The site on this MaoC-like domain-containing protein, from a Betaproteobacteria bacterium, posed a problem of mixed chemistry. Nonpolar patches on its helices and loops lay close to charged side chains and exposed backbone, so a binder had to cover greasy surface without stranding polar groups away from water. All structures and binding effects described here were predicted by computation, and none was measured.

Target sequence: MNAELAAASLGTEFRGRPRKLTHARALALSGGPFDLPVWPEKNLHTDRDAAREAGLAEIVVSGTQWVGYTVGLLVELCGPAWFAHGEIEHRITRSVPIDETLMPVATLAARESVPSGVRVVFSVRCENGAGEQVLVGKASCLLPVGSER

Starting binder, 94 residues: MEDLEEVAERLIEIMKEFAERRGSRVLEWIVEYIERAARNYRREFGNEESARELRQAVVEAFFAFLPELDDEDLREVLRRLDREDLDAFFSIVR

The predicted pose of the binder on its target:
């Protein structure tokens, strides 16, 4: 368990570092293999015309690319216990256009001592540069006794 | 066509390099997770349950690893994966 989490009271917010979703990153992740005859593949994540044909004002970033920022914050807080005992439920609530900056946030909602350790519950969200929520959810993790991790 | 263990070992090798290069504890924990799943897969002789767990660990590691890279490192990682690795990862992720 992270030392900051161990000392936290209910309602404490833990904020991850801001992450900019660049066009170069979207091309790399959504454009297909670099050795394609015509790279990148055109889709709503790589090409503005394709995005406009789908009814979007701009290229939007695939949720699989940025949902991981929230998980990364939970790994920092819970340590390796996250992979053994972590659970997350989330919902994407807003599309994210290219070049947005996102920040994951976890708020400590519950802490319960159990025989095997401490169970923590977070409400989670991801915020864009305007402070709007693009992801909301809930996460929990059992942190075993011997919490140096 | 690559098998699951080869994909996992290649991803582990790449991830270890970047964890050391960047000094990232999050990346180190991700590597430990997938390594544990790979060891269990070998110990269980690739039975159905251990194969499912390793496949899940590869997907989760990929989801957790790429967001921790800056754009330069991301391009380097994706360039080093071959076409079959990329098809496997992106068919899972896309």
């Amino acid at each position: 368990m992270n030392a900051e989490l161990a000392a936290a009271s209910l309602g404490t917010e833990f904020r991850g570092r801001p992450r900019k979703l660049t066009h170069a990153r979207a091309l790399a992740l959504s454009g297909g293999p670099f050795d394609l005859p015509v790279w990148p593949e055109k889709n709503l994540h790589t090409d503005r015309d394709a995005a406009r044909e789908a009814g979007l004002a701009e290229i939007v970033v695939s949720g699989t690319q940025w949902v991981g920022y929230t998980v990364g914050l939970l790994v920092e807080l819970c340590g390796p216990a996250w992979f053994a005992h972590g659970e997350i439920e989330h919902r994407i609530t807003r599309s994210v256009p290219i070049d947005e900056t996102l920040m994951p946030v976890a708020t400590l909602a519950a802490r319960e001592s159990v025989p095997s350790g401490v169970r923590v519950v977070f409400s989670v969200r991801c915020e864009n540069g305007a402070g709007e929520q693009v992801l909301v959810g809930k996460a929990s993790c059992l942190l075993p006794v011997g919490s140096e991790r | 066509m690559e098998d699951l263990e080869e994909v996992a070992e290649r991803l582990i090798e790449i991830m270890k390099e970047f964890a050391e290069r960047r000094g990232s504890r999050v990346l180190e924990w991700i590597v430990e997770y997938i390594e544990r799943a790979a060891r269990n897969y070998r110990r269980e002789f690739g039975n159905e349950e251990s194969a499912r767990e390793l496949r899940q660990a590869v997907v989760e590691a990929f989801f957790a690893f790429l967001p921790e890279l800056d754009d330069e490192d991301l391009r380097e990682v994706l360039r080093r994966l071959d076409r079959e690795d990329l098809d496997a990862f992106f068919s899972i992720v896309r």

In the starting model, binder helix 2 laid V26, W29, I30 and Y33 against the target's stretch from V75 to F83. The end of helix 3 and the following loop met target R19 and R25, and helix 4 ran past target A28 and L29 to the loop carrying P33, F34 and D35.

The first step paired R79Q with V93L in helix 4, and predicted affinity stayed about the same. Glutamine rested against target F34 as the arginine had, while the leucine lost the valine's faint contact with target T64. Neither mutation was kept.

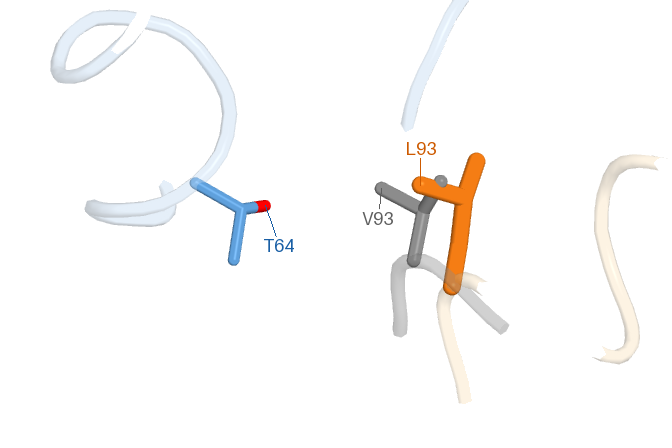
V93L near target T64, with the old side chain in gray, the new one in orange and the target in blue. Each close-up shows one of several predicted models, with close polar atoms joined by dashes; a bond that most other predictions lack is treated as absent in the text.

Next came L74M and R75Y, early in helix 4, and the prediction was favorable. Methionine stayed against target R25 and traded L29 for A28. Where binder R75 had only grazed target F34 and W39, tyrosine lay against A24 and A28 and hydrogen-bonded to the A24 backbone. A ring with a polar tip plausibly suited these small residues and their accessible backbone, although the two mutations were not tested apart. Both were carried forward.

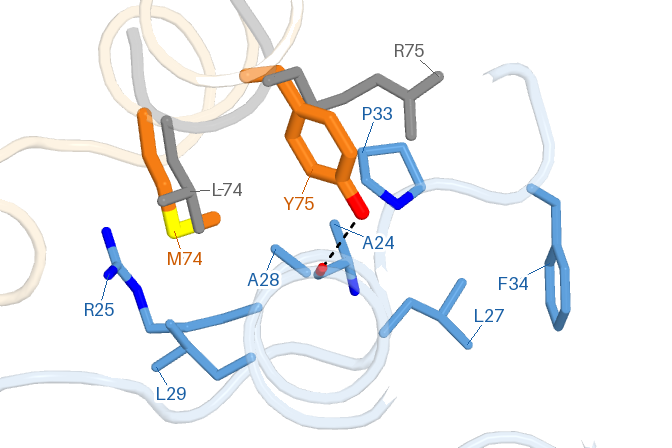
L74M and R75Y with target A24, R25, A28, L29 and F34.

The thing to know about D70E, in the loop before helix 4, is that it greatly weakened the modelled interaction. Aspartate had merely brushed target R25, and the longer glutamate reached a salt bridge with target R17. However, binder D71 lost its hydrogen bond to target T22, and Y75 lost both its bond to target A24 and its contact with A28. The new pairing may have pulled helix 4 out of position, and D70 stayed.

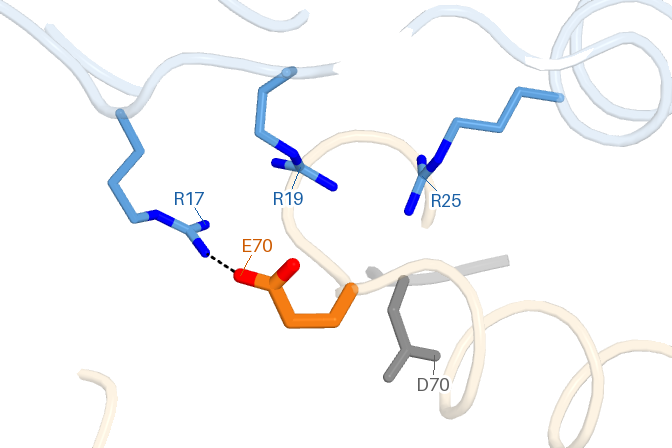
D70E with target R17, R19 and R25.

For predicted binding, R83M with F90I, both in helix 4, was detrimental. In the best design so far, R83 only skimmed target W39, and methionine did no more at F34. Neither residue at position 90 held a steady contact, and binder L86 gained one with target F34. These contacts did not explain the loss, and the pair was dropped.

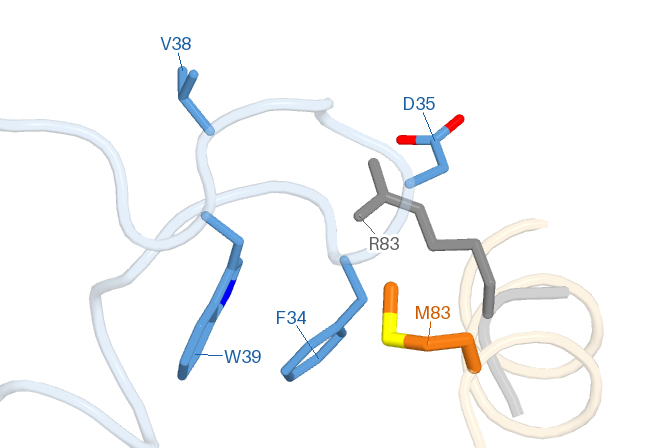
R83M with target F34, D35, V38 and W39.

D70Y together with R79Q sharply weakened predicted binding and was discarded. The variant could not be placed on the target reliably, so there were no new contacts to read. By this stage binder R79 formed a salt bridge with target D35, which glutamine could not preserve, and a bulky tyrosine may also have disturbed the loop.

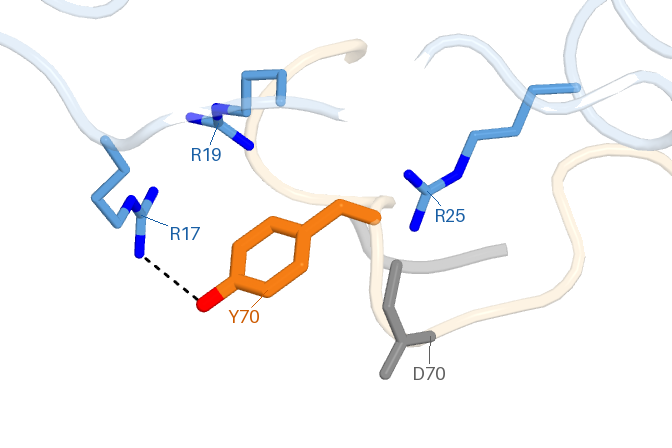
D70Y with target R17, R19 and R25.

With E68I, at the end of helix 3, the computed interface was likely about as good as that of the best design so far. The salt bridge to target R19 gave way to packing and a backbone hydrogen bond with the same arginine, while binder P67 switched its backbone bond from target R19 to R25. The negative charge thus seemed replaceable, though the mutation was not adopted.

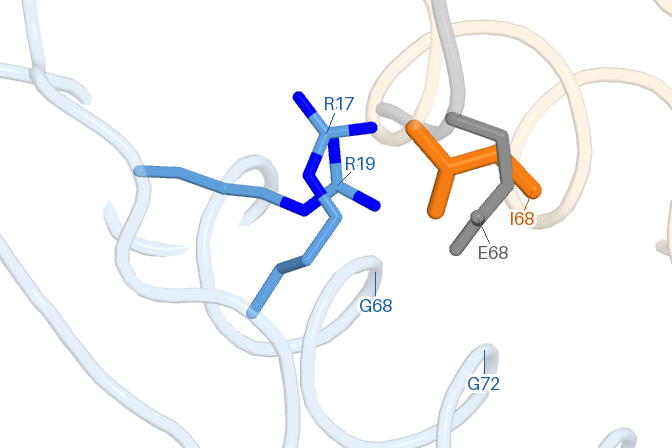
E68I with target R17, R19, G68 and G72.

What V26L in helix 2 and D70N in the loop did was to lower predicted affinity steeply. Leucine kept the valine's contact with target V75 but lost E76, and asparagine brushed target R25 just as aspartate had. The pair was rejected. Every variant that replaced D70 had fared badly, which suggested a need for aspartate, but only D70E had tested that position alone.

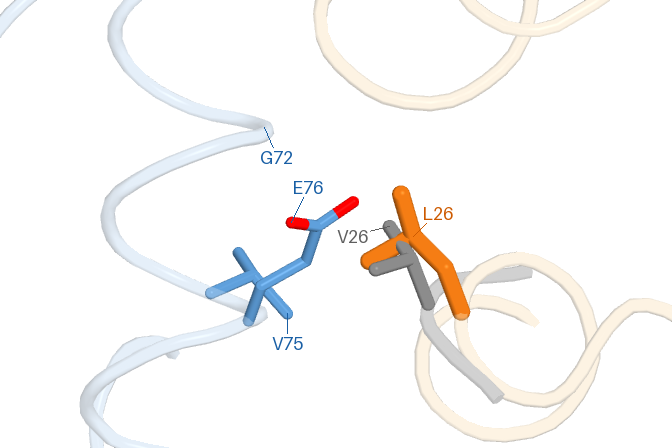
V26L with target G72, V75 and E76.

F90M, late in helix 4, was evaluated next, and the prediction was neutral. Neither side chain engaged the target steadily, and the loss of binder M74's contact with target A28 had little apparent cost. F90 remained.

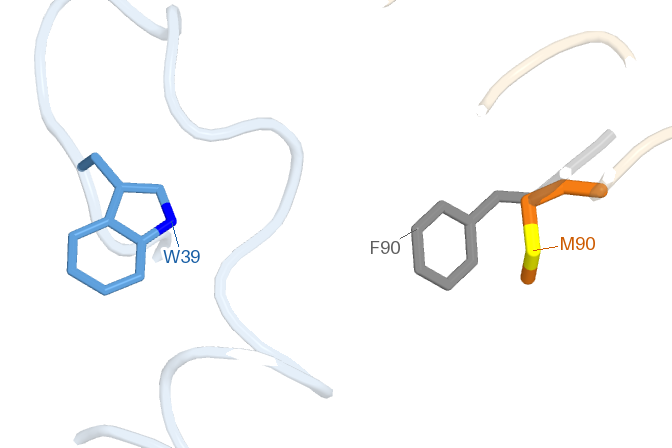
F90M with target W39.

The point about Y75F with R83W, both in helix 4, is that they weakened the modelled interaction severely. Phenylalanine still covered target A24 and A28 and added F34, but without a hydroxyl it lost the bond to the A24 backbone. Tryptophan settled against target G32 and P33, while binder V26 came off target V75. The missing hydrogen bond was a plausible cause, but so was the bulk of the tryptophan, and neither mutation was kept.

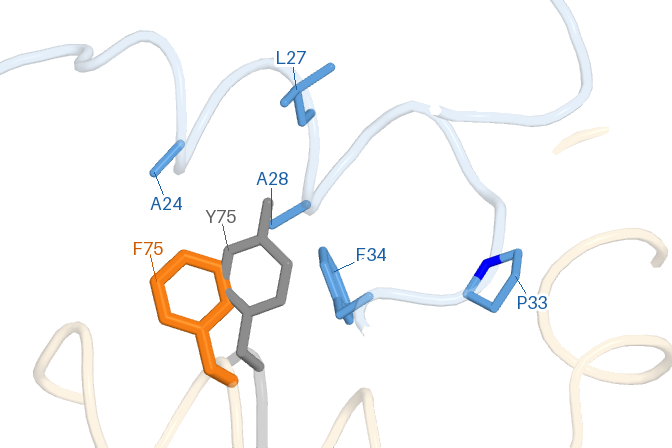
Y75F with target A24, A28 and F34.

For predicted binding, E68Q at the end of helix 3 was beneficial. In place of the salt bridge to target R19, the glutamine made backbone hydrogen bonds to target R17 and R19 and also bonded to the backbone of target G68. Binder P67 gained a backbone bond to target R25, and F90 reached target G31. An amide can donate a hydrogen bond, unlike a glutamate or isoleucine side chain, which may explain its advantage over both. This became the best design so far.

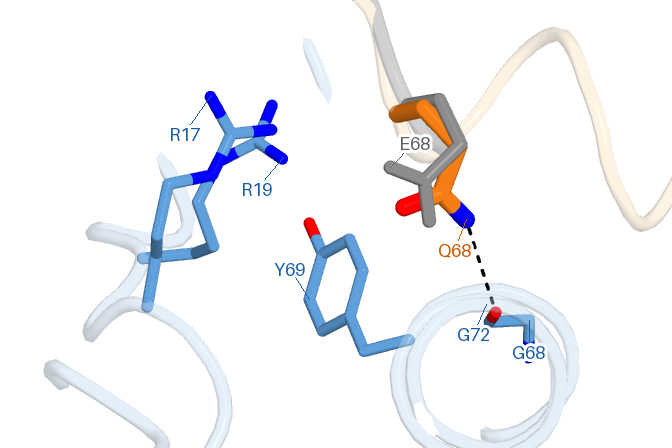
E68Q with target R17, R19, G68 and Y69.

L69Q, in the adjoining loop, greatly weakened predicted binding and was set aside. L69 had bonded to target R25 through its backbone, and the variant had no trustworthy bound arrangement. Since glutamine has the same backbone, the leucine side chain may have been holding the loop in shape.

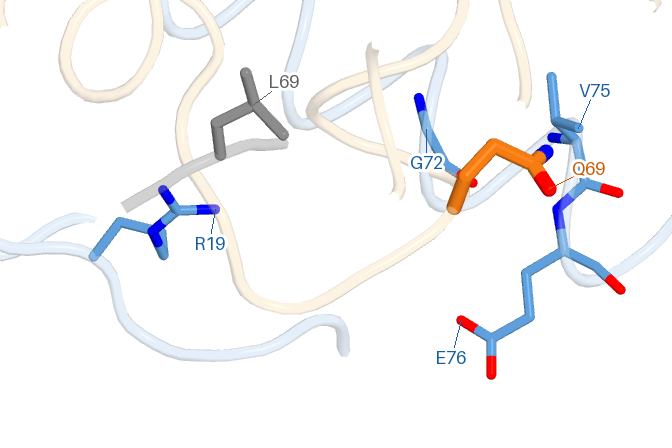
L69Q, laid onto the earlier design's pose, with target R19, G72, V75 and E76.

With D71W, at the start of helix 4, the computed interface was likely far worse than that of the best design so far. The aspartate had hydrogen-bonded to target T22 and lain against R25 in a salt bridge, whereas the variant found no convincing placement. A large neutral ring was presumably a poor substitute for a compact acid at this polar spot, and D71 stayed.

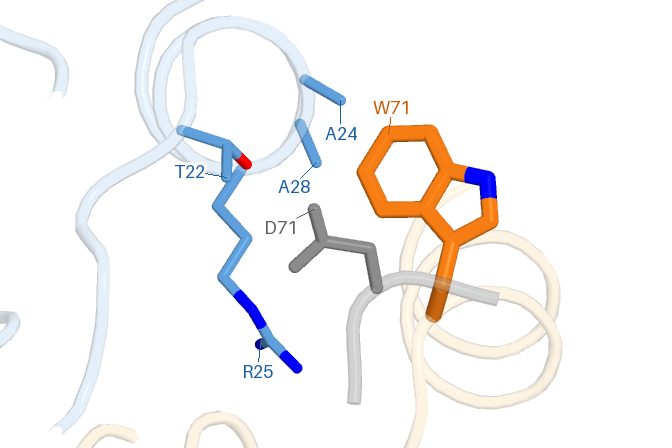
D71W with target T22, A24, R25 and A28.

Back in the loop, what L69V did was to lower predicted affinity a great deal. The backbone bond to target R25 survived, but binder P67 lost its own, and V26 left target V75 and E76. New contacts from binder F62 to target L29 and from A64 to target F83 suggested a shifted fit. With both glutamine and valine rejected, position 69 appeared to need leucine's shape as well as its nonpolar character.

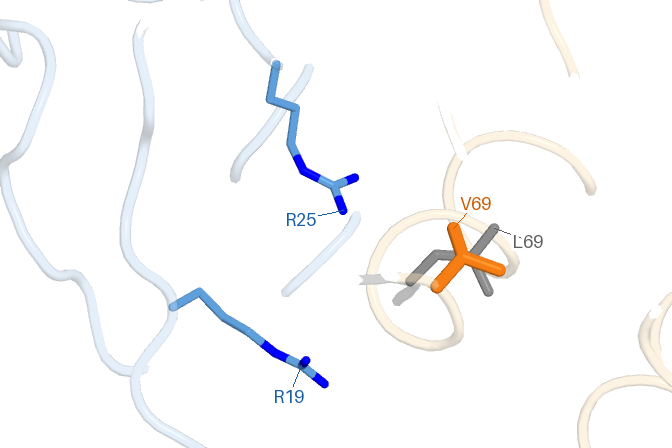
L69V with target R19 and R25.

Y33S was tried in helix 2, and the prediction was strongly unfavorable. Serine still touched target F83, though presumably with far less surface than the tyrosine ring had offered. It was not retained.

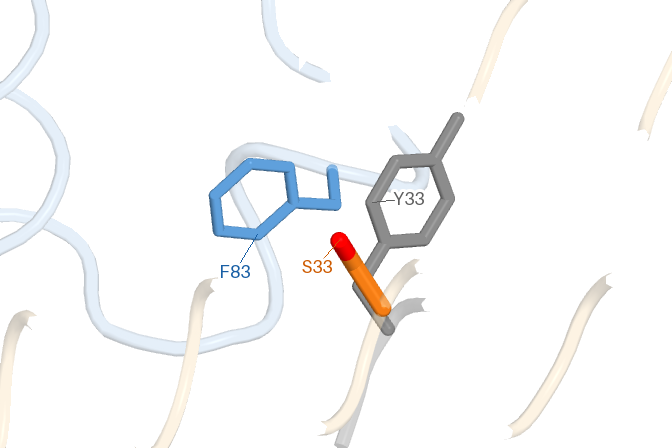
Y33S with target F83.

The thing to know about R25F, in the binder's own helix 2, is that it markedly weakened the modelled interaction. Neither arginine nor phenylalanine made lasting contact with the target, so the contacts left this large loss unexplained. The arginine stayed.

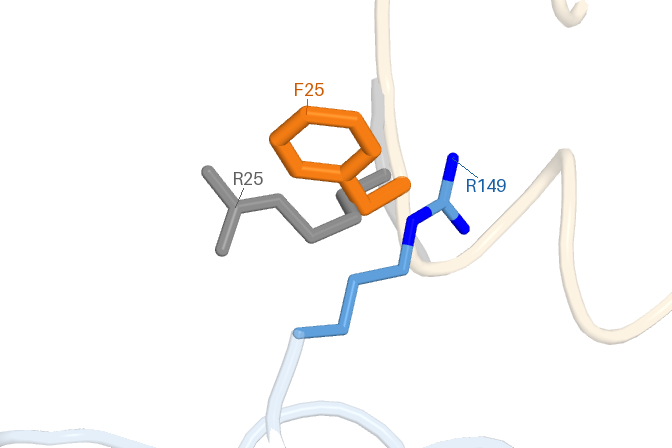
Binder R25F with target R149.

For predicted binding, Y33L in the same helix was highly detrimental. Leucine still met target F83, but binder W29 lost target V75, P67 lost its bond to target R25, and Q68 lost its bond to target G68. Since neither serine nor leucine could stand in, tyrosine's size or aromatic ring probably helped seat the binder, and it was left in place.

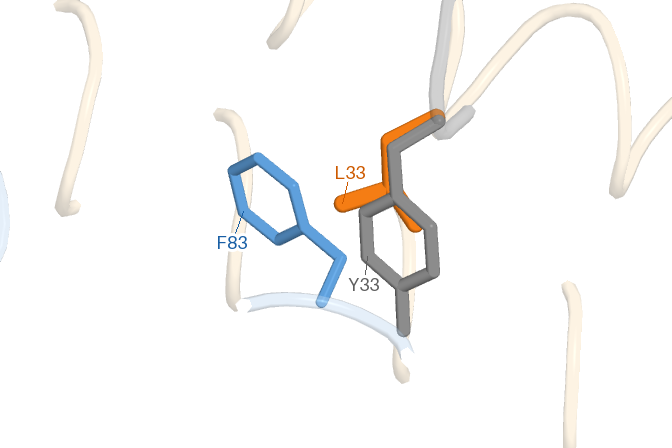
Y33L with target F83.

L86R, in helix 4, strengthened predicted binding. Arginine preserved the leucine's contact with target P33 and added a salt bridge to D35. Its aliphatic stem and charged tip seemed well matched to a proline with an acid nearby. Elsewhere, binder P67 gained target Q65 and R79 gained target F34, while some contacts with target R25 and A28 were lost. The mutation was carried forward.

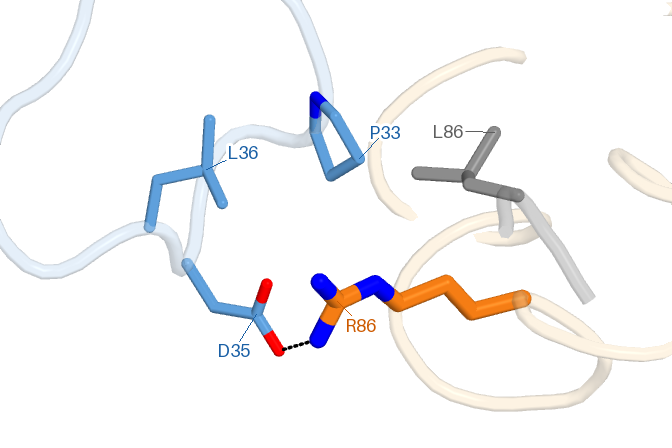
L86R with target P33, D35 and L36.

With F45G in a binder loop and A64E in helix 3, the computed interface was likely much worse than that of the best design so far. Position 45 had no stable target contact either way. Glutamate pressed against target V71, which alanine had only grazed, and binder P67, R79 and R86 lost their packing against target Q65, F34 and P33, respectively. A charge on nonpolar surface could have been responsible, as could a loop loosened by glycine. Both were dropped.

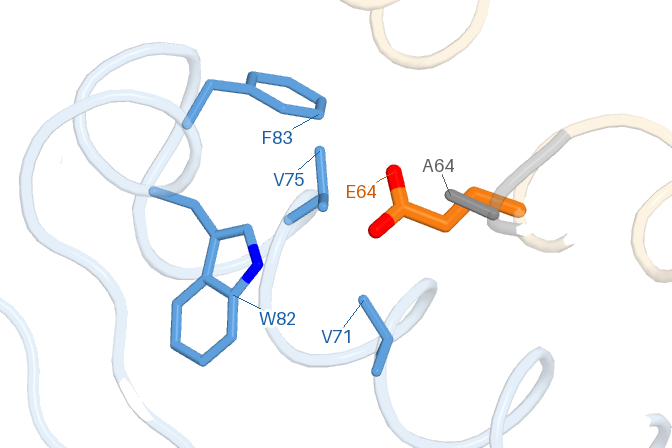
A64E with target V71, V75, W82 and F83.

The best design overall carried E68Q, L74M, R75Y and L86R. Its interface was modelled with confidence, and it was predicted to bind far better than the starting design.

Final sequence: MEDLEEVAERLIEIMKEFAERRGSRVLEWIVEYIERAARNYRREFGNEESARELRQAVVEAFFAFLPQLDDEDMYEVLRRLDREDRDAFFSIVR

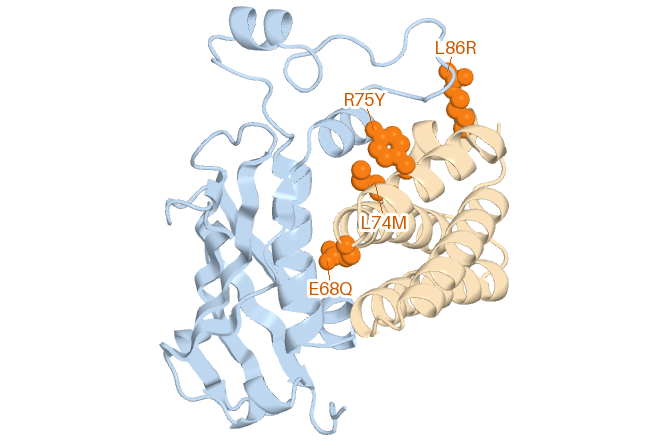
The whole final complex, with the target in pale blue, the binder in pale orange and the side chains changed by E68Q, L74M, R75Y and L86R as orange spheres.

Taken together, the predictions favored a binder with a precise polar center and packing on either side. At the center, that meant P67 and a glutamine at 68 facing target R19 and G68, leucine at 69, aspartate at 70, and aspartate at 71 to pair with target T22 and R25. On helix 2, V26, W29 and I30 supplied nonpolar contact, with tyrosine preferred at 33 against target F83. On helix 4, the predictions favored methionine at 74 together with tyrosine at 75 over target A24 to L29, alongside L78, and arginine at 86 to span target P33 and D35. They argued against altering binder positions 69 to 71, shrinking Y33 or putting phenylalanine at binder position 25. Less certainly, since these came paired with other mutations, they also argued against removing the Y75 hydroxyl or placing an acid against target V71.